# Swapping nanobody residues against a helix-turn-helix protein

The target, a helix-turn-helix protein from Hyphomicrobiales: MAHVSSHTSVQPDEWLCTKEVARLTKLSPSLYEKARLPGRWNGLPWYKIGGRVLYRKSEVLAWMDSFRIEGGVRHV

The starting nanobody binder: QVQLQESGGGLVQAGGSLRLSCAASGNTSSINAVGWYRQAPGKERELVASIYRNGVTIYADSVKGRFTISRDNAKNTVYLQMNSLKPEDTAVYYCAAVLLDYDSSGYIVPGGINYWGQGTQVTVSS

Co-folded model of the target and the binder:
């Protein structure tokens, strides 16, 4: 499977800073900063690389996709 | 309102295996992600593995190839299979869930509501 799709391991996965994640997802940077506080978890992994907080773009997109509504799940 | 109950911890020899279980009850249809964290004495709690509602899994580098997270939807239970255990895996393991949540206007609130289990001790003897 991976051998027929040059887009898997060779499709460049981007490293994003918090500001870039916020722009990509249309959500506030504060949301991501608060999720990094001790004891907090929003389901999105993050990395500390070279003294910087970075995110893997593919994981951000997978996290956003997890919010897809499939109908009837929540009623107010 | 979700309750999480961990089980499966214990004492095991290095090189051995354990399977942890996280049974969820209550409003489980709202769970977006379940993850396992661990905290060793004197260390900060760290993510071990997580699984999203869409089946995608994430692993800490220190456990890749040794641990496997999986889900049984019929039992509302997430498992952590831990193989080739090492003394440095000794910690209290916590199950955590993030729920989908909605504001009063019906929009999703990302980051949702966190629920944590009480933890289960894993001790790996050398």
């Amino acid at each position: 499977m991976a051998h027929v799709s040059s887009h898997t391991s060779v499709q460049p996965d981007e490293w994003l800073c918090t500001k870039e994640v916020a722009r990509l997802t249309k959500l506030s940077p504060s949301l991501y900063e608060k999720a990094r506080l001790p004891g907090r978890w929003n389901g999105l992994p993050w990395y500390k690389i070279g003294g910087r907080v970075l995110y893997r773009k593919s994981e951000v997109l997978a996290w956003m996709d997890s919010f897809r509504i499939e109908g009837g799940v929540r009623h107010v | 309102q979700v309750q999480l109950q961990e089980s499966g911890g214990g004492l095991v020899q290095a090189g051995g295996s354990l399977r942890l279980s996280c049974a969820a009850s209550g409003n489980t249809s709202s769970i977006n992600a379940v993850g396992w964290y661990r905290q060793a004495p004197g260390k900060e709690r760290e993510l071990v593995a997580s699984i999203y509602r869409n089946g995608v899994t994430i692993y800490a580098d220190s456990v890749k190839g040794r641990f496997t997270i999986s889900r049984d939807n019929a039992k509302n239970t997430v498992y952590l299979q831990m193989n080739s255990l090492k003394p440095e895996d000794t910690a209290v393991y916590y199950c955590a869930a993030v729920l989908l949540d909605y504001d009063s206007s019906g929009y999703i609130v990302p980051g949702g509501i966190n629920y944590w289990g009480q933890g289960t001790q894993v001790t790996v003897s050398s």

The site combines a target loop carrying W41, a helical face including A62, W63, S66 and F67, and the loop that follows. Numbering is sequential along each chain, with no antibody scheme.

Nothing here comes from an assay: all structures and effects on binding are model predictions. Each round swaps binder residues in the baseline, the best design so far, and only improvements are carried forward.

## Round 1: L100F

Binder L100, in CDR3, rests against target F67. Could L100F weaken the interaction?

Prediction: Yes, it likely does. The model cannot place this variant confidently, so its contacts are unknown. A rigid aromatic ring may fit less well than leucine.

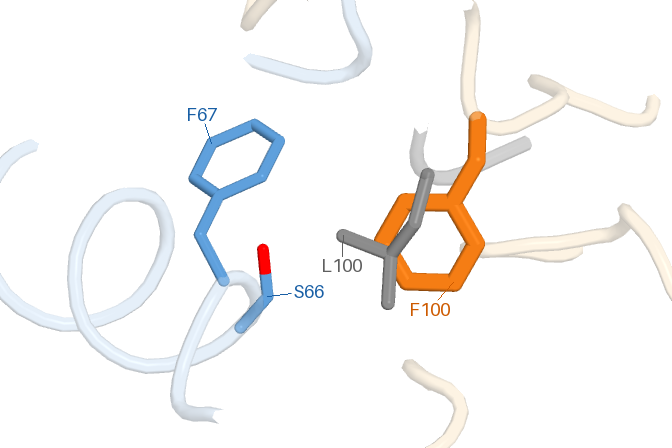
L100F beside target S66 and F67, with the old side chain gray, the new one orange and target residues blue. Only one of the repeated predictions is pictured each time, with dashes for its possible hydrogen bonds; the text counts only contacts that most of the models share.

## Round 2: A33F, S50L, Y52N

Binder A33 (CDR1) and S50 (CDR2) touch target W41. Binder Y52 (CDR2) hydrogen-bonds to the target's G43 backbone and contacts A62, W63 and S66. Are these swaps bad news for binding?

Prediction: Yes, binding suffers. No reliable arrangement emerges. Two larger side chains may crowd target W41, though no swap is tested alone.

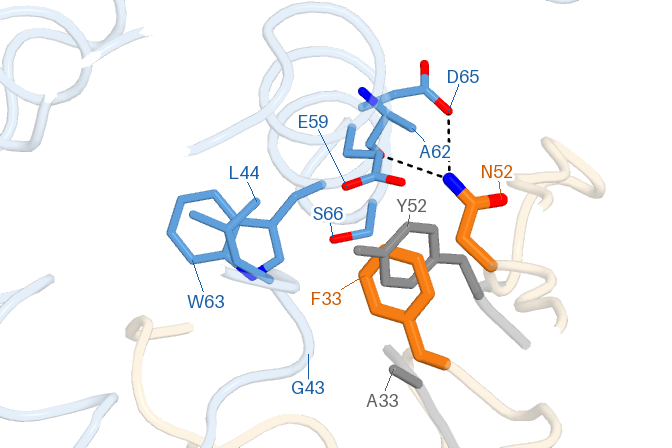
Y52N and A33F with target G43, A62, W63 and S66.

## Round 3: G35R

Binder G35, in CDR1, just grazes target W41. Is G35R a gain or a loss?

Prediction: Seemingly a large loss. The binder's placement becomes uncertain. Glycine probably leaves room for the tryptophan that a long, charged arginine would take away.

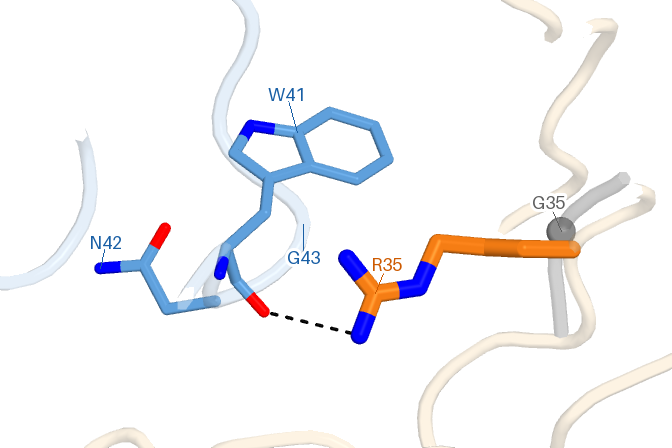
G35R near target W41, N42 and G43.

## Round 4: L100D

Binder L100 offers target F67 a nonpolar surface. Could L100D weaken the interaction?

Prediction: Yes, probably. The complex is too uncertain to read, but a carboxylate is a poor partner for a phenyl ring. With round 1, this suggests both shape and nonpolar character matter.

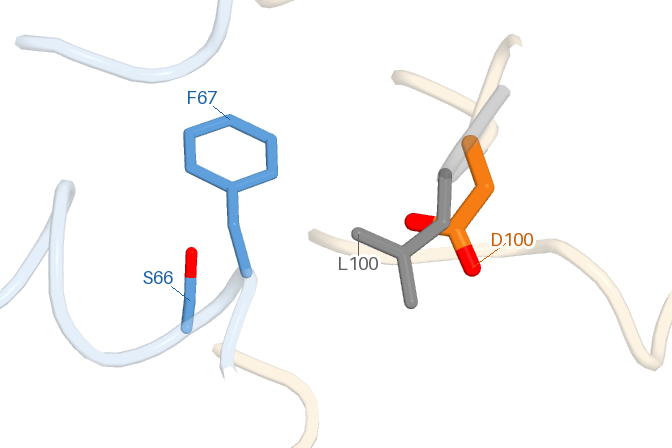
L100D beside target S66 and F67.

## Round 5: A33V, Y102D, I108Q

Binder A33 touches target W41. In CDR3, Y102 meets target R74, and I108 meets target F67 and I69. Does this trio spell trouble for binding?

Prediction: Yes, binding falls. There is no dependable model of the contacts. Crowding at binder position 33 or lost nonpolar surface in CDR3 could be responsible.

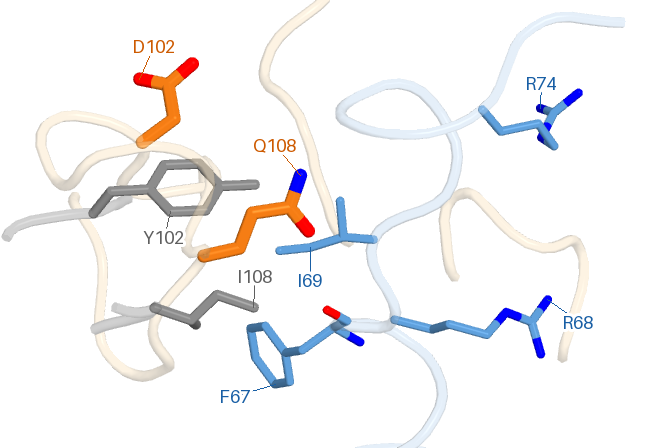
I108Q and Y102D with target F67, I69 and R74.

## Round 6: S30I, N32L, G111K

In the binder's CDR1, S30 has no stable contact, while N32 hydrogen-bonds to target S66 and touches F67. Binder G111 (CDR3) skims target W41, N42 and F67. Do these swaps make a gain or a loss?

Prediction: Apparently a loss. The docking is unresolved. Leucine cannot make a side-chain hydrogen bond, and lysine may lack room, but their effects cannot be separated.

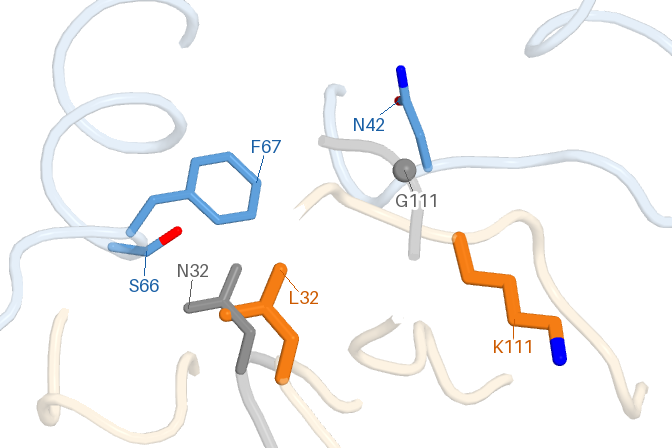
N32L and G111K with target N42, S66 and F67.

## Round 7: G35K, Y52F, R53M

Binder G35 grazes target W41, binder Y52 bonds to the target's G43 backbone, and binder R53 (CDR2) lies against target S66. Could these swaps weaken the interaction?

Prediction: Yes, likely by a lot. No trustworthy placement results. G35K echoes round 3 by putting a long cation beside target W41, although the other swaps may contribute.

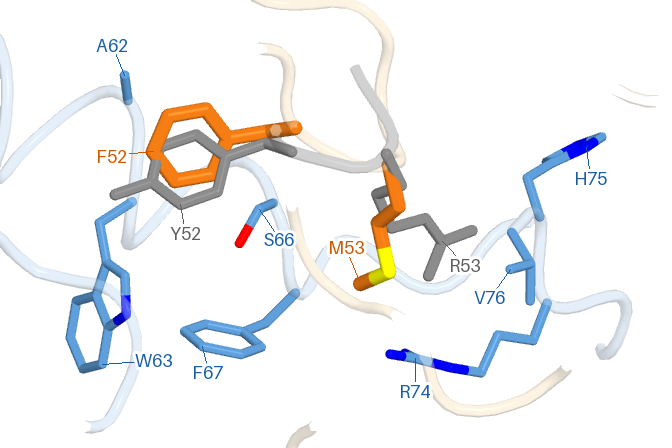
Y52F and R53M with target A62, W63, S66 and F67.

## Round 8: S29M

Binder S29, in CDR1, makes no lasting target contact. Is S29M bad news for binding?

Prediction: No, the news is neutral, and the baseline stands. Methionine finds no steady partner either, which probably explains the indifference.

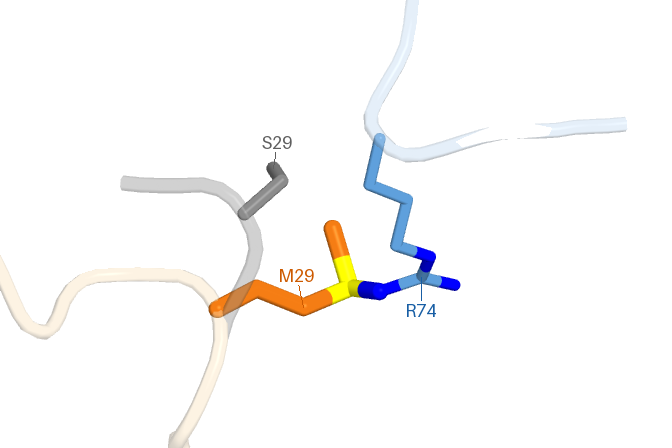
S29M with target R74.

## Round 9: V34S, Y52L, N114D

Binder V34 (CDR1) brushes target W41. Binder Y52 bonds to the target's G43 backbone and leans on the helix, while binder N114 (CDR3) bonds to the target's W41 backbone. Is the combination a gain or a loss?

Prediction: Seemingly a gain, and all three swaps enter the baseline. Binder S34 still only brushes target W41. Binder L52 touches target A62 and S66, and D114 forms a salt bridge with target R40 while contacting W41.

Both old backbone bonds disappear, but binder N54 now hydrogen-bonds to target D65 and the A62 backbone, and binder W116 to the target's G39 backbone. Charge pairing and a reseated CDR2 may both help.

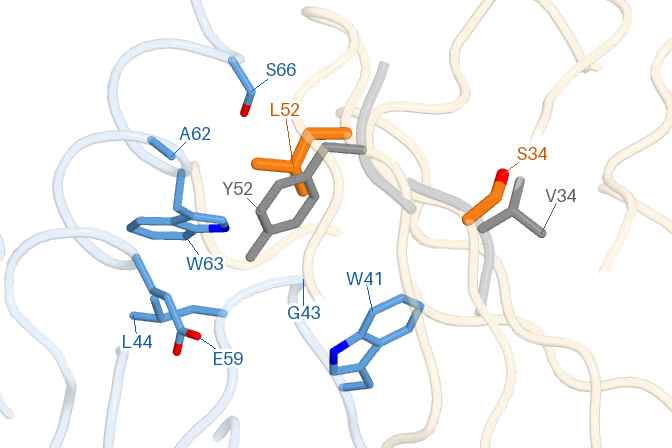
Y52L and V34S with target W41, G43, A62, W63 and S66.

## Round 10: I58Y

Binder I58, in CDR2, sits against target P45 and E59. Could I58Y weaken the interaction?

Prediction: Unlikely; it should strengthen it greatly, and it joins the baseline. Tyrosine keeps both partners, and its flat ring may cover the proline better. Binder L47 gains contact with target W41, and binder L52 with target W63. These gains apparently outweigh losing binder D61's salt bridge to target R56 and binder D114's contact with target W41.

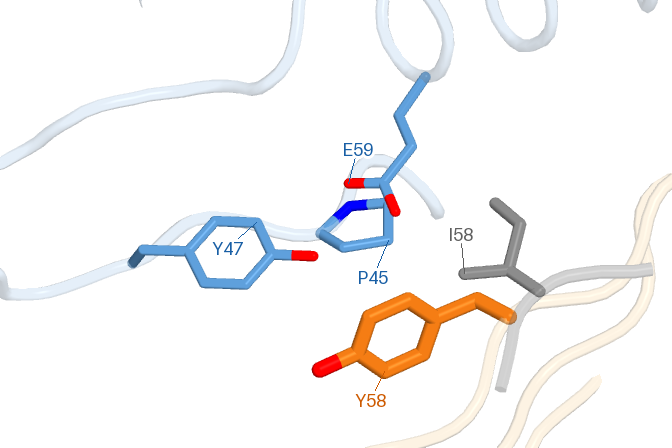
I58Y with target P45, Y47 and E59.

## Round 11: N32H, S34Y, V56W

Binder N32 bonds to target S66 and touches F67. Binder S34 brushes target W41, and binder V56 (CDR2) meets target A62. Are these swaps bad news?

Prediction: Yes, binding suffers badly. Yet binder H32 keeps the bond, Y34 still brushes target W41, and W56 adds target E59. Binder R53 gains contact with target S66, while L52 loses target A62. These contacts hardly explain the drop; three bulkier side chains may strain the binder.

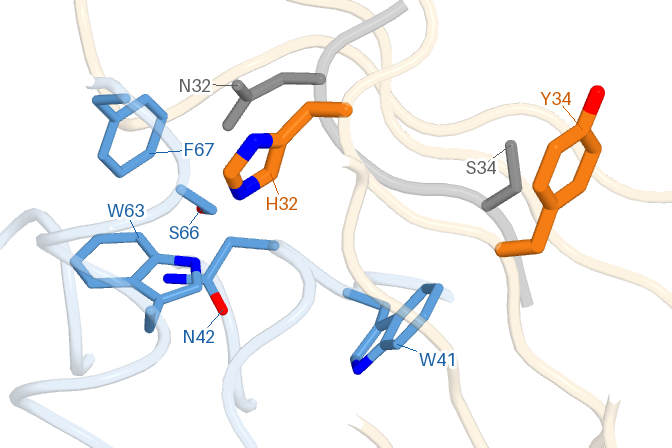
N32H and S34Y with target W41, S66 and F67.

## Round 12: Y107R, I108P, I113S

In the binder's CDR3, I108 now touches target F67, while Y107 and I113 have no regular partners. Do these swaps amount to a gain or a loss?

Prediction: Apparently a gain, and the baseline takes all three. Binder P108 touches target I69 instead of F67, while R107 and S113 form no stable contacts. Proline may stiffen the loop in a useful shape, but this round cannot assign credit.

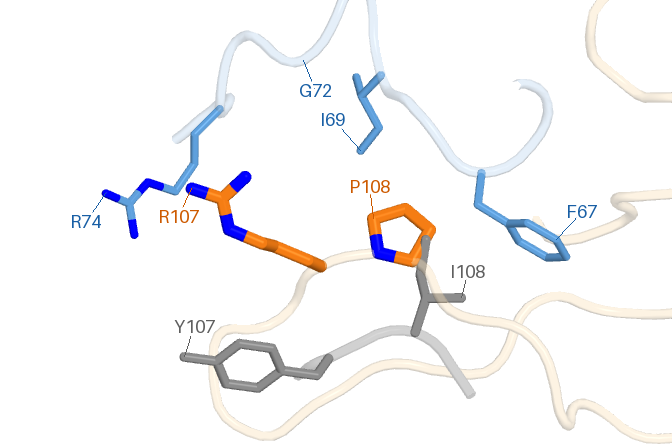
I108P and Y107R with target F67, I69 and R74.

## Round 13: T57R

Binder T57, in CDR2, has no persistent target contact. Could T57R weaken the interaction?

Prediction: Unlikely; it should stay similar, so the baseline keeps threonine. Arginine also finds no partner, presumably because it points away from the site.

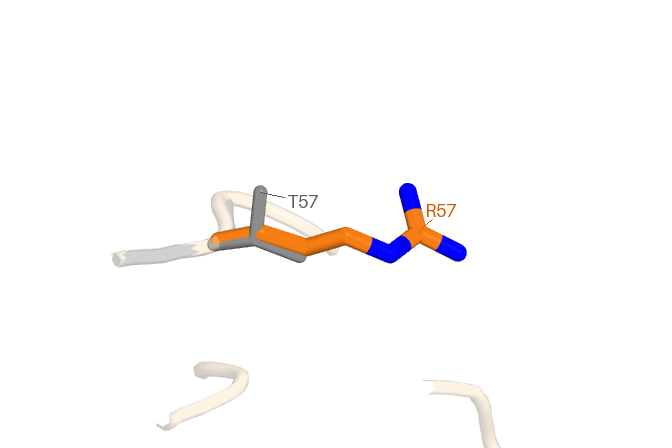
T57R, with no target residue close enough to draw.

## Round 14: V98N, L100I, P108V

In the binder's CDR3, V98 meets target W41 and N42, L100 meets target F67, and P108 meets target I69. Does this set spell trouble for binding?

Prediction: Yes, binding falls sharply. All those contacts survive, binder N98 adds a hydrogen bond to the target's W41 backbone, and binder V108 adds target F67. The contacts thus leave the loss unexplained. Burying a polar amide or altering the loop's shape might be costly.

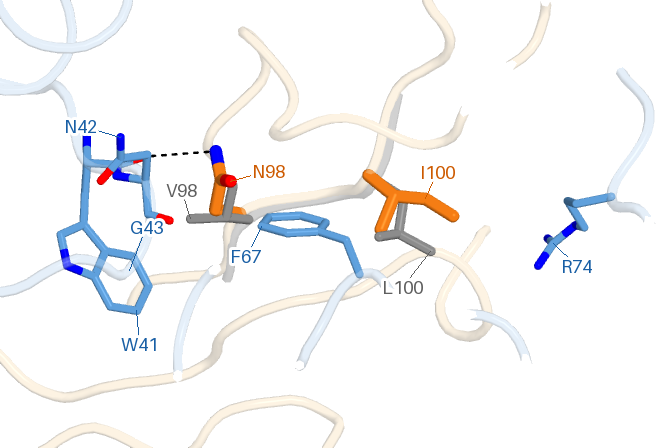
V98N and L100I with target W41, N42 and F67.

## Round 15: N32Y, G35S, V56L

Binder N32 bonds to target S66, binder G35 grazes target W41, and binder V56 touches target A62. Is this trio a gain or a loss?

Prediction: Seemingly a heavy loss. The model settles on no clear arrangement. Each swap adds volume, so crowding is plausible, though its source is unknown.

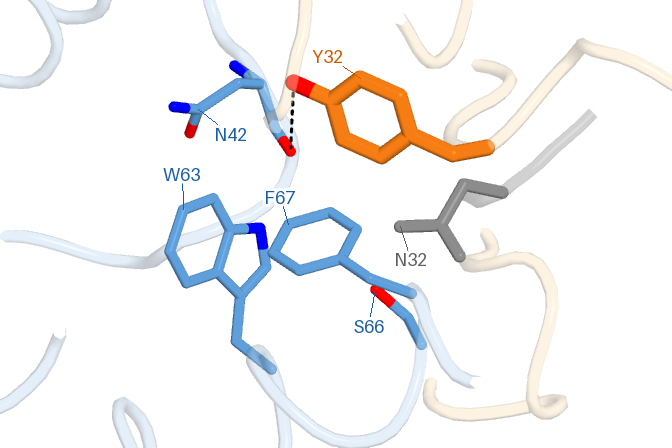
N32Y with target N42, W63, S66 and F67.

## Round 16: Y58V, P108L, P110G

Binder Y58 covers target P45 and E59, and binder P108 touches target I69. Binder P110 (CDR3) nestles among target L27, W63 and F67. Could these swaps weaken the interaction?

Prediction: Yes, probably severely. The binder's position is left in doubt. Losing the tyrosine ring fits round 10, and removing two prolines may also loosen CDR3 and uncover a hydrophobic patch.

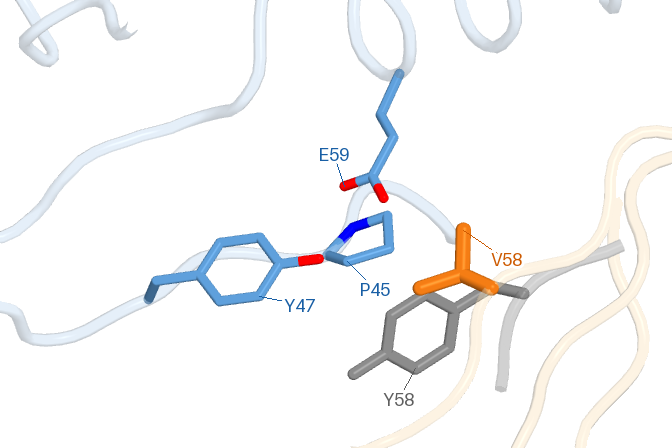
Y58V with target P45, Y47 and E59.

## Round 17: P108M

Binder P108 rests on target I69. Is P108M bad news for binding?

Prediction: Yes, binding suffers, even though methionine reaches both target F67 and I69, and binder D114 regains target W41. This single swap suggests that proline's backbone restraint matters more than extra contact.

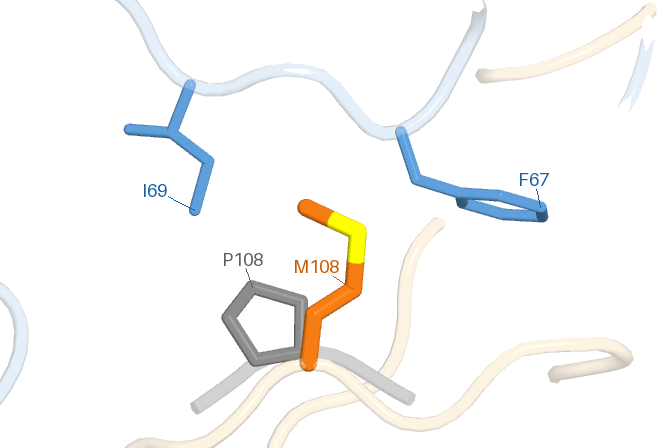
P108M beside target F67 and I69.

## Round 18: L52Y

Binder L52 lies against target W63 and S66. Is restoring tyrosine a gain or a loss?

Prediction: Seemingly a loss. Tyrosine recovers its bond to the target's G43 backbone and contact with A62, and binder D61 again pairs with target R56. However, binder N54 loses its bonds to target A62 and D65, and binder V56 leaves target A62. The smaller leucine probably lets CDR2 settle closer to the helix.

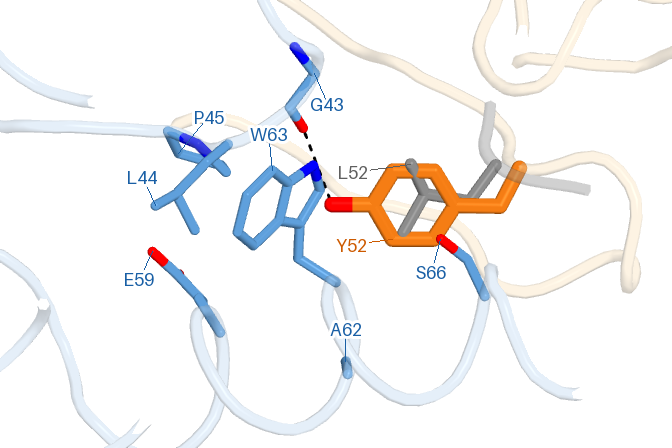
L52Y with target G43, A62, W63 and S66.

## What this target wants from a binder

The best design is the baseline from round 12, carrying V34S, Y52L, I58Y, Y107R, I108P, I113S and N114D. It is predicted to bind far better than the start, with a confidently modelled interface.

Its sequence: QVQLQESGGGLVQAGGSLRLSCAASGNTSSINASGWYRQAPGKERELVASILRNGVTYYADSVKGRFTISRDNAKNTVYLQMNSLKPEDTAVYYCAAVLLDYDSSGRPVPGGSDYWGQGTQVTVSS

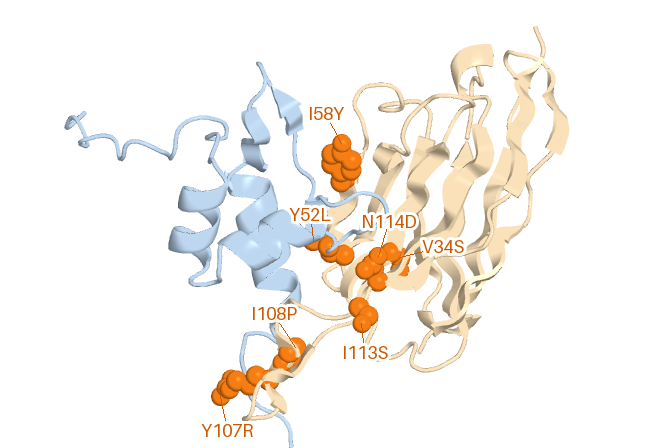
The final complex, with the target pale blue, the binder pale orange and side chains that differ from the start as orange spheres.

The predictions favor room for target W41. Binder A33, Y37, L47, S50, A96, V98 and W116 surround it, with Y37 supplying a hydrogen bond, and binder position 35 does best as glycine. Nearby, binder D114 pairs with target R40, although that swap is never tested alone.

In the binder's CDR2, they favor tyrosine at 58 against target P45 and E59, and leucine at 52 against target W63 and S66. Polar binder residues N32, R53 and N54 provide hydrogen bonds along the target's helix and just beyond it.

In the binder's CDR3, they favor leucine at 100 on target F67 and proline at 108 on target I69, with P110 retained against target L27, W63 and F67.

They argue against bulk beside target W41, an aromatic or acidic residue at binder position 100, and replacing binder P108 merely to add contacts. The swaps tried at binder positions 29 and 57, which lack steady partners, make little predicted difference.